# Changing a minibinder against a MarR family regulator

The target is a MarR family transcriptional regulator from Actinomycetes.

Target sequence: MGPLSIPGSTRHRALVEKVMSELRALSTVQDRLDQYAAQRFGLNRTDLRALDLVGQAEVLSPTALAEALGMSTGATSTVLDRLEAAGYVRREPDPAHRRRTVVRMAPRAHEMSEAVFGPVLRGTLDQAAAQPDATLTAVADFLAGHRELLNRCLTAAREDDGS

Starting binder: SAEVRERLIDALVAAVARRRPGMSPEEVERLRERLRSMSREELKRYARDFLERMKFMGGQSTNSNLQIAADALEISYLLRAL

In silico complex, binder last:
């Protein structure tokens, strides 16, 4: 990356640099928190991804899980076997379709998720609720604009790769 | 208002679809039509029931838990505004 030049006053440039620094720092801490959670569950990356999808779902079949993971049904069954043996999930008959199986997060996995992420969510909500409306508006607008920028960059990158 | 009602329906469809991976586009559209056909009180009851069920969900990453919270907050806000 070559030298970056930011137009404007010294104060303006300092604020832009601060925003850039905080975006990077936030991403780093979020990664560390997620890594801590993986360590607490004692799961490899694939098994944690599977548990994450199960914990977010109201209705999840092993087939839908396999599709979401991008894995074969056989490989997914092996992941579910490990998660069930660890006591993190249960495979149950679908009440609406008794021949179908659904996967549910076991109470212990719920408790562990709450222990790690409950304080993060409550703290985030409290922090946001304490801000003036003008601050919340500016932050939300910047984050939405940045999200849109990243989507445009991804679209452009994909057009360069493909036909 | 009609605008708030449509925003609540959109939020519910998105949140329900996130919790039911493998819903076909046709199933998603049937859900949307079902919600649109409800009375105001039926829609409010549906939203309240869904919020209660969300209390038992928990992701295993920062992003997953933020998504759960964001969906619940949006639906709760729109429900109160309706």

All structures and binding outcomes here are computed predictions, and none has been checked by experiment.

## P21L

Problem: With the starting binder as the current lead, what is your call on P21L: keep, cut or indifferent?

Solution: Indifferent; predicted binding is flat. In this binder loop, leucine rests against target L60 just as proline does, trading one nonpolar contact for another. The lead stands.

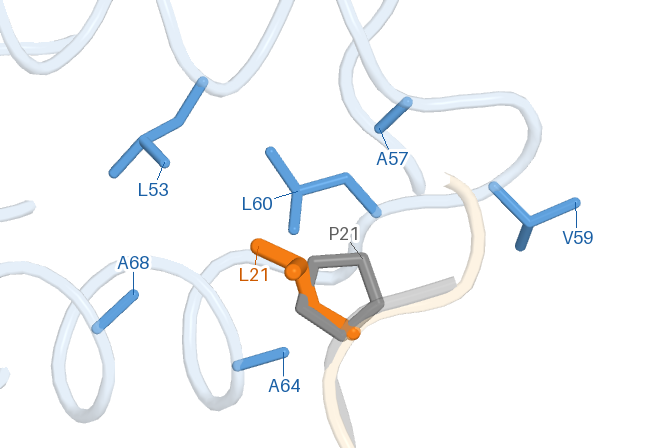
P21L beside target V59 and L60, with the old side chain gray, the new one orange and target residues blue. Here and below, any dashes link polar atoms that lie close in one sampled model; the text goes by what most predictions agree on, which may be fewer bonds.

## T62Y

Problem: Would T62Y give a stronger or weaker predicted binder?

Solution: Stronger, and it becomes the current lead. On binder helix 4, tyrosine gives up threonine's side-chain hydrogen bond to target D34 but keeps the backbone bond and the contact with target Q30. It also reaches target V120, and that added nonpolar packing probably outweighs the loss.

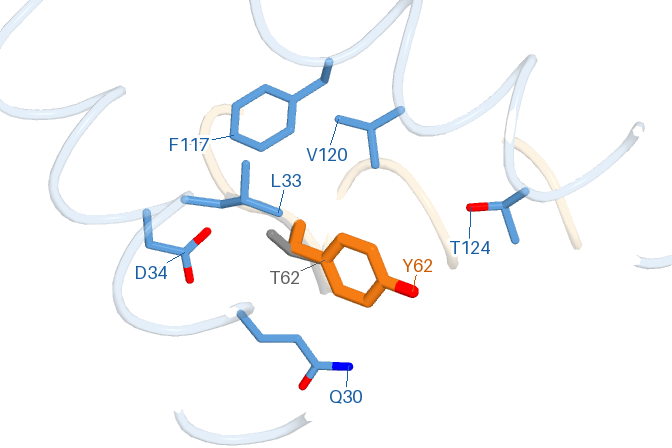
T62Y with target Q30, D34 and V120.

## G58A

Problem: Is G58A expected to mature affinity?

Solution: No, predicted affinity stays flat, so the lead is unchanged. This position lies in the binder loop before helix 4. Alanine preserves glycine's backbone hydrogen bond to target G55 and adds contact with target M105 and H110, to no evident benefit.

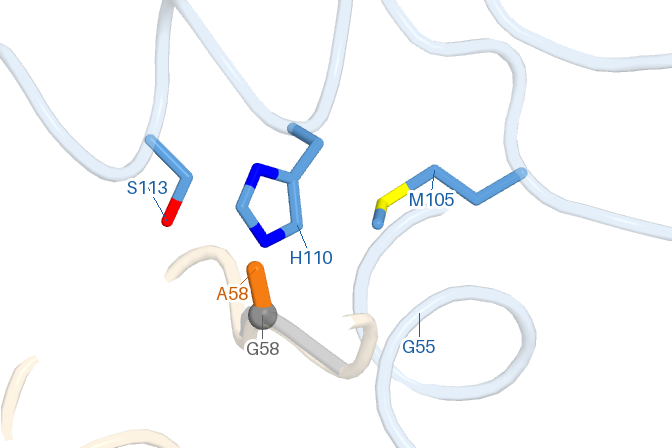
G58A with target G55, M105 and H110.

## R20V/S64H

Problem: By your best estimate, does R20V/S64H strengthen, weaken or preserve binding?

Solution: It weakens binding, by this prediction, and is dropped. In the binder loop, valine loses arginine's salt bridge to target E58 and its contact with target V59. On helix 4, histidine keeps serine's hydrogen bond to target D52 but loses the one to target Q56. Either change could be responsible.

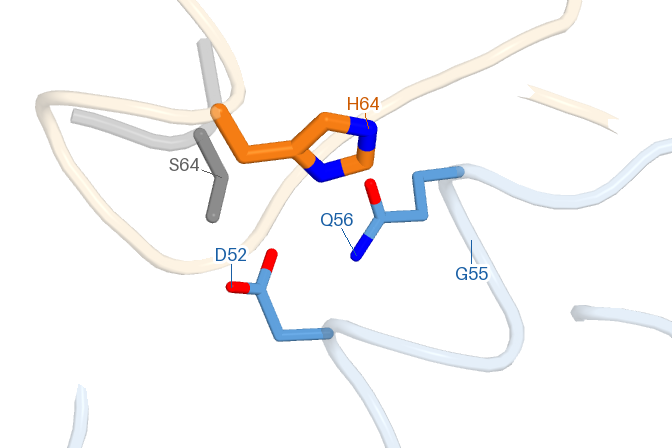
S64H with target D52 and Q56.

## M57Y/G58Y/Y62L/N65Y

Problem: Keep, cut or indifferent on M57Y/G58Y/Y62L/N65Y?

Solution: Cut; predicted binding worsens sharply. Binder Y57 adds a hydrogen bond to target E58, binder Y58 reaches target M105 and H110, and binder Y65 bonds to target E114. Binder L62, however, gives up target V120 for L33. That loss or the bulk of three new tyrosines may matter, but the contacts do not explain so large a fall.

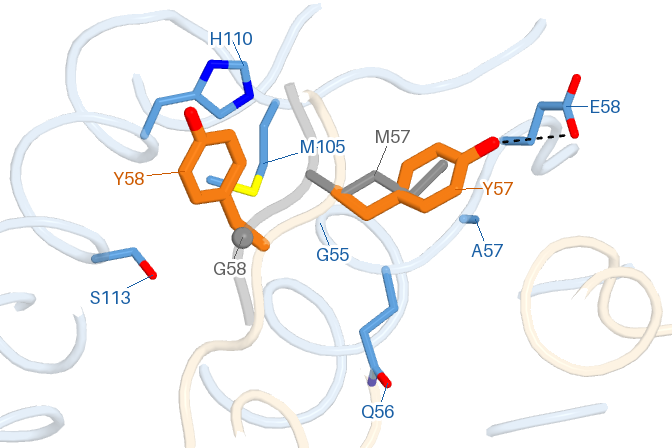
G58Y and M57Y with target Q56, E58, M105 and H110.

## M57Y/G58R

Problem: Would you expect a stronger or weaker binder from M57Y/G58R?

Solution: Neither; it is predicted to be comparable, and the lead stays. Binder Y57 extends methionine's contact with target E58 to Q56 and A57. Binder R58 lies along target M105, H110 and S113 and forms a salt bridge with E114. Binder R19 loses a backbone bond to target V59. More contacts need not mean a better design.

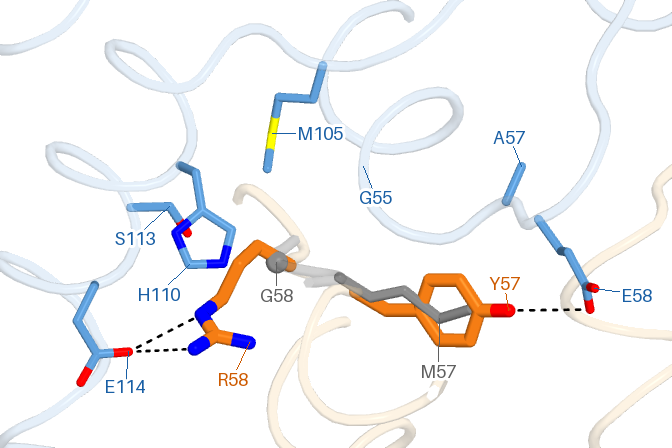
G58R and M57Y with target E58, H110 and E114.

## S64E

Problem: Would S64E count as an affinity-maturing change in the model?

Solution: No, it severely erodes predicted affinity and is dropped. Serine hydrogen bonds to target D52 and Q56. Glutamate keeps the bond to Q56 but brings a negative charge close to D52, so repulsion probably replaces a favorable interaction. Binder R19 also loses some contact with the target's loop.

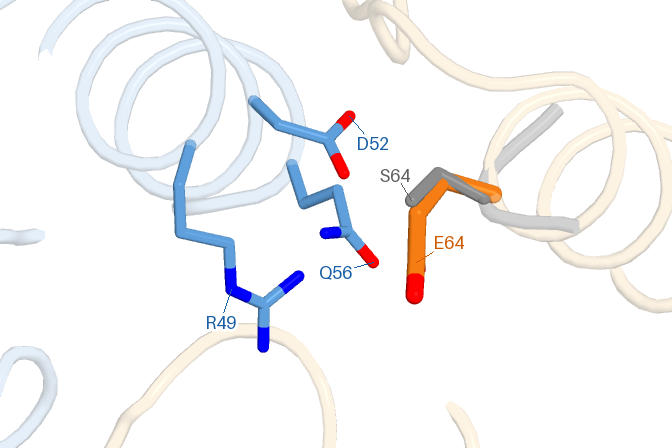
S64E with target R49, D52 and Q56.

## R20L/S64I

Problem: What is your estimate for R20L/S64I: does it strengthen, weaken or preserve binding?

Solution: It weakens predicted binding, and the lead holds. Binder L20 touches target E58 but cannot form arginine's salt bridge. Binder I64 sits against target D52 and Q56 without serine's hydrogen bonds. Nonpolar side chains seem poorly suited to these polar partners, though the two effects cannot be separated.

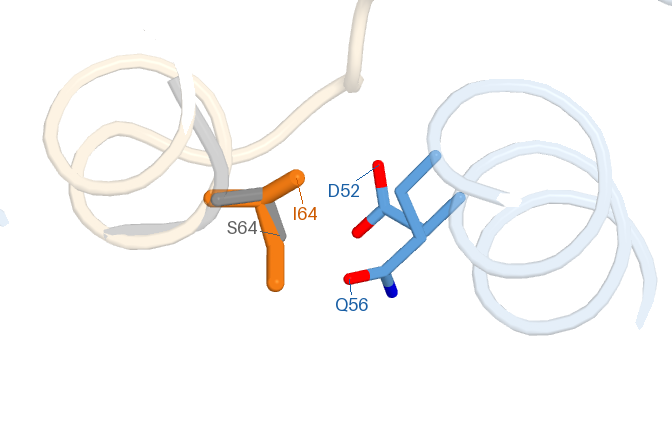
S64I with target D52 and Q56.

## Q60F

Problem: What is your call on Q60F: keep, cut or indifferent?

Solution: Keep; predicted binding improves, making this the current lead. From the binder loop, glutamine contacts target F41, L48, L51 and D52. Phenylalanine retains these and the backbone bond to D52, and also reaches target M105, A109 and S113. Its ring probably fills this largely hydrophobic pocket better. Next door, binder S61 gains a hydrogen bond to target D52.

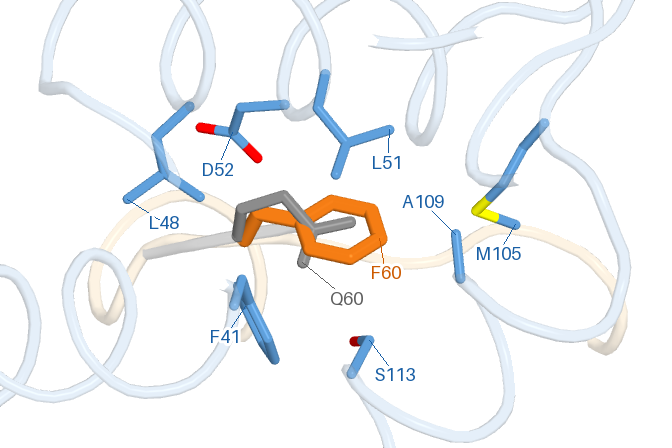
Q60F among target F41, L48, L51, M105 and A109.

## R19M/A69R

Problem: With R19M/A69R, is the modelled binder stronger or weaker?

Solution: Weaker, so it is set aside. On binder helix 1, methionine keeps the backbone bond to target E58 but loses arginine's contact with target A57. On helix 4, the new arginine still touches target L121 and gains a salt bridge to E114. Placing a charge beside that leucine may be costly, but neither change is tested alone.

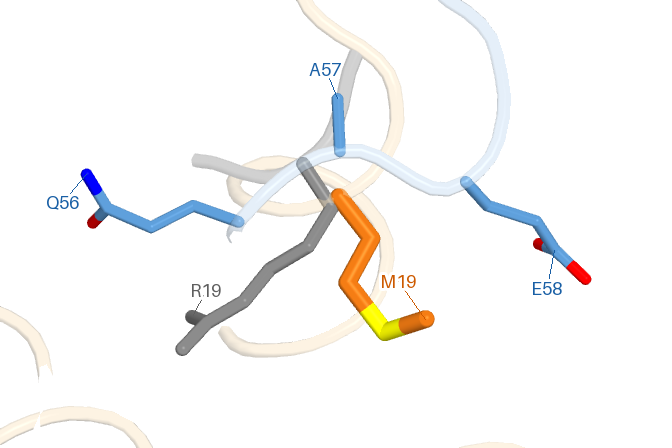
R19M with target Q56, A57 and E58.

## F50L/F60K

Problem: Should we expect F50L/F60K to mature affinity?

Solution: No, predicted affinity erodes badly, and the variant is dropped. Position 50, on binder helix 3, only grazes target E58 with either side chain. Binder K60 keeps most of phenylalanine's contacts, losing target M105, but puts a charge in the hydrophobic pocket. Burying it is the likelier cause, although L50 could contribute.

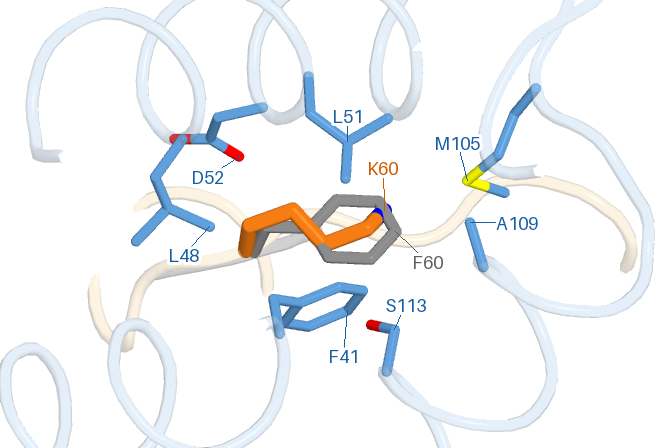
F60K among target F41, L48, L51 and D52.

## F56R

Problem: Would you estimate that F56R strengthens, weakens or preserves binding?

Solution: It preserves binding, by this estimate, and the lead stands. On binder helix 3, both side chains merely brush target M105 and H110, which probably explains why such different chemistry matters so little.

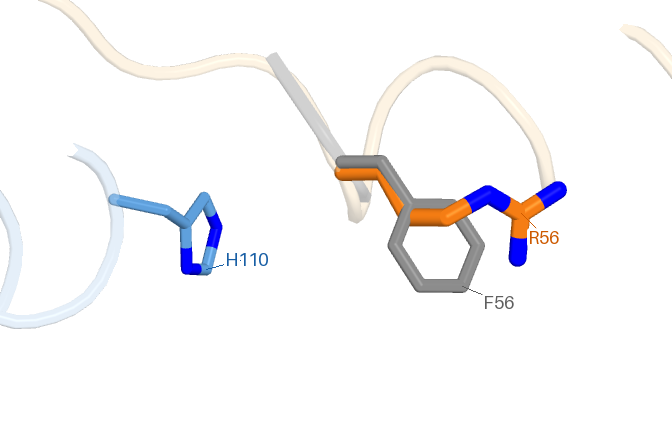
F56R near target H110.

## R19A/P25A/G58R/Y77R

Problem: Is R19A/P25A/G58R/Y77R one to keep, one to cut, or indifferent?

Solution: Keep; predicted binding improves, and all four changes enter the current lead. Binder A19 loses contact with target A57 but makes backbone bonds to E58 and V59. Binder R58 adds packing on target M105, H110 and S113, a hydrogen bond to H110 and a salt bridge to E114. Binder positions 25 (helix 2) and 77 (helix 4) make no lasting target contact before or after. R58 is tempting to credit, but it brought no gain alongside M57Y, and nothing isolates it here.

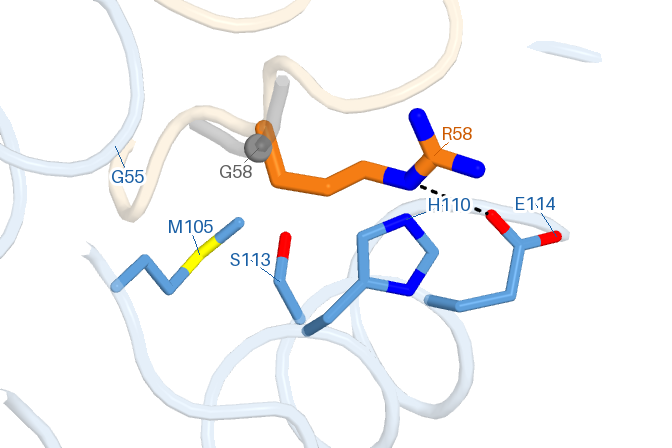
G58R with target M105, H110, S113 and E114.

## R18P/R20F/R53T/S64T

Problem: Would you predict a stronger or weaker binder with R18P/R20F/R53T/S64T?

Solution: Much weaker in the model, so the lead stays. Binder F20 and T53, the latter on helix 3, still touch target E58, but both arginine salt bridges to it are gone. Binder P18 hardly meets the target, as before, though proline may disturb helix 1. Binder T64 keeps the bond to target D52, while binder S61 loses its own. The missing salt bridges are plausible culprits among several.

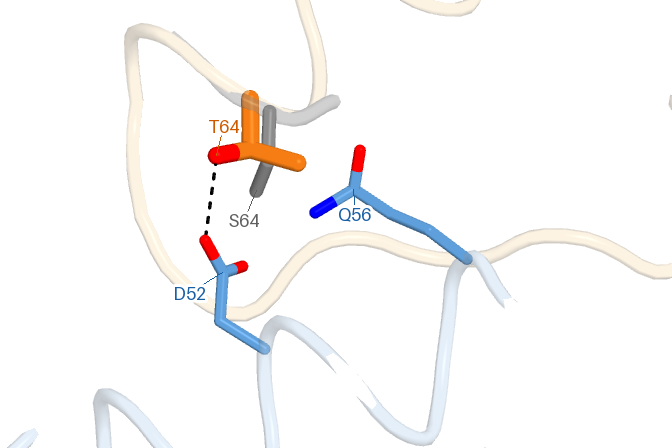
S64T with target D52 and Q56.

## M57L/N65T

Problem: Does the model count M57L/N65T as affinity-maturing?

Solution: Yes, it matures predicted affinity and becomes the current lead. Binder L57 adds target A57 to methionine's contacts with Q56 and E58, and binder P21 now touches target A57 too. On helix 4, T65 keeps asparagine's contact with target F117 but loses L121. A snugger loop or a less polar neighbor for F117 could explain the gain, which belongs to the pair.

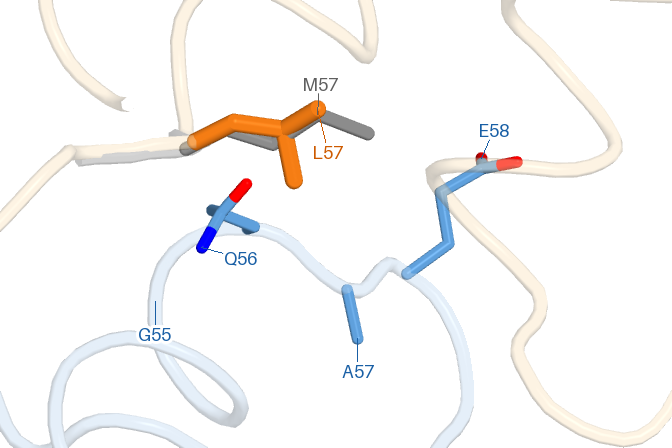
M57L with target Q56, A57 and E58.

## F56R on the updated lead

Problem: What is your estimate for F56R now: does it strengthen, weaken or preserve binding?

Solution: It again preserves predicted binding and is not carried forward. Even with binder positions 57 and 58 changed, either side chain only skims target M105 and H110.

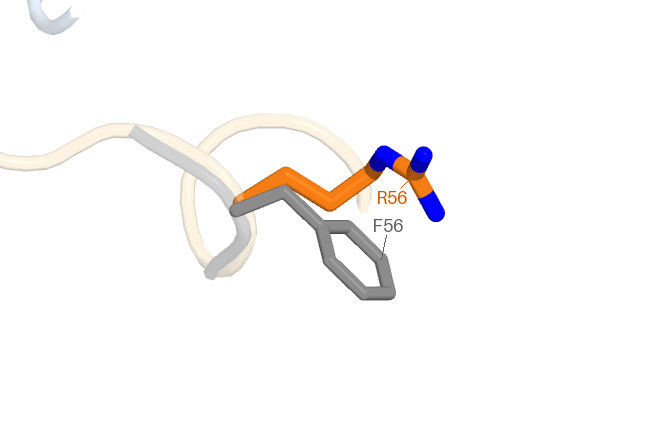
F56R, with no target residue near enough to be drawn.

## Y62T/T65Q

Problem: What is your call on Y62T/T65Q: keep, cut or indifferent?

Solution: Cut; predicted binding worsens. Binder T62 keeps target Q30 and the backbone bond to D34, and touches L33 and F117, but no longer reaches V120. Binder Q65 meets target F117 as threonine does. Losing the tyrosine fits the earlier T62Y result, although glutamine may share the blame.

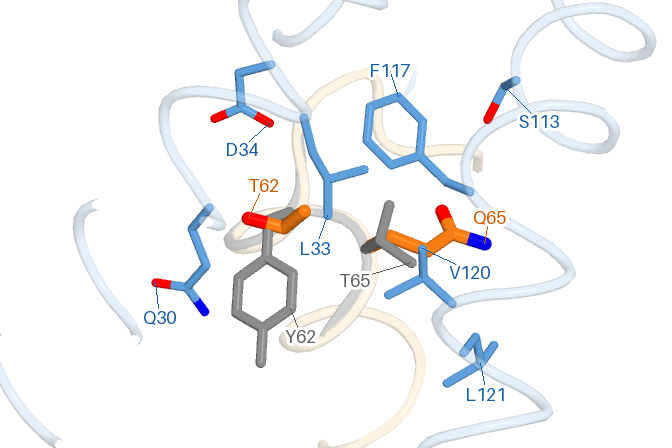
Y62T and T65Q with target Q30, D34, F117 and V120.

## The resulting design

The best design carries R19A/P25A/M57L/G58R/Q60F/T62Y/N65T/Y77R. It is predicted to bind far better than the starting binder, with a confidently modelled interface.

Final binder: SAEVRERLIDALVAAVARARPGMSAEEVERLRERLRSMSREELKRYARDFLERMKFLRGFSYNSTLQIAADALEISRLLRAL

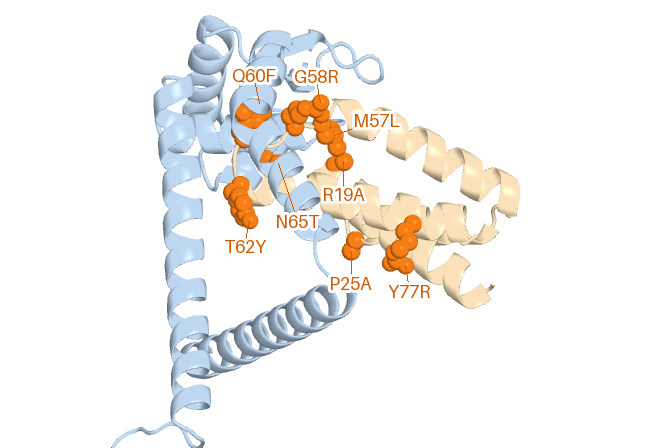
The final complex, with the target pale blue, the binder pale orange and side chains that differ from the start as orange spheres.

## What this target wants

The predictions favor two aromatic anchors, each supported by a single change: binder F60 in the pocket lined by target F41, L51, M105 and A109, and binder Y62 reaching target V120. Variants with lysine at 60, or leucine or threonine at 62, fare worse, though each carries other changes.

Around these anchors, the predictions favor polar partners for the target's acidic residues. Binder S61 and S64 hydrogen bond to target D52, and binder R20 and R53 form salt bridges with target E58. Every variant replacing S64 or either arginine falls behind. Only S64E is tested alone, making a negative charge beside target D52 the clearest thing to avoid.

Support is less direct for binder L57 against the target's loop, R58 beside target E114 and T65 against target F117, since each arrives with other changes. Binder positions 21 and 56 tolerate the replacements tried without a predicted gain. Overall, the predictions favor side chains that match the chemistry of their surroundings over those that simply add contacts.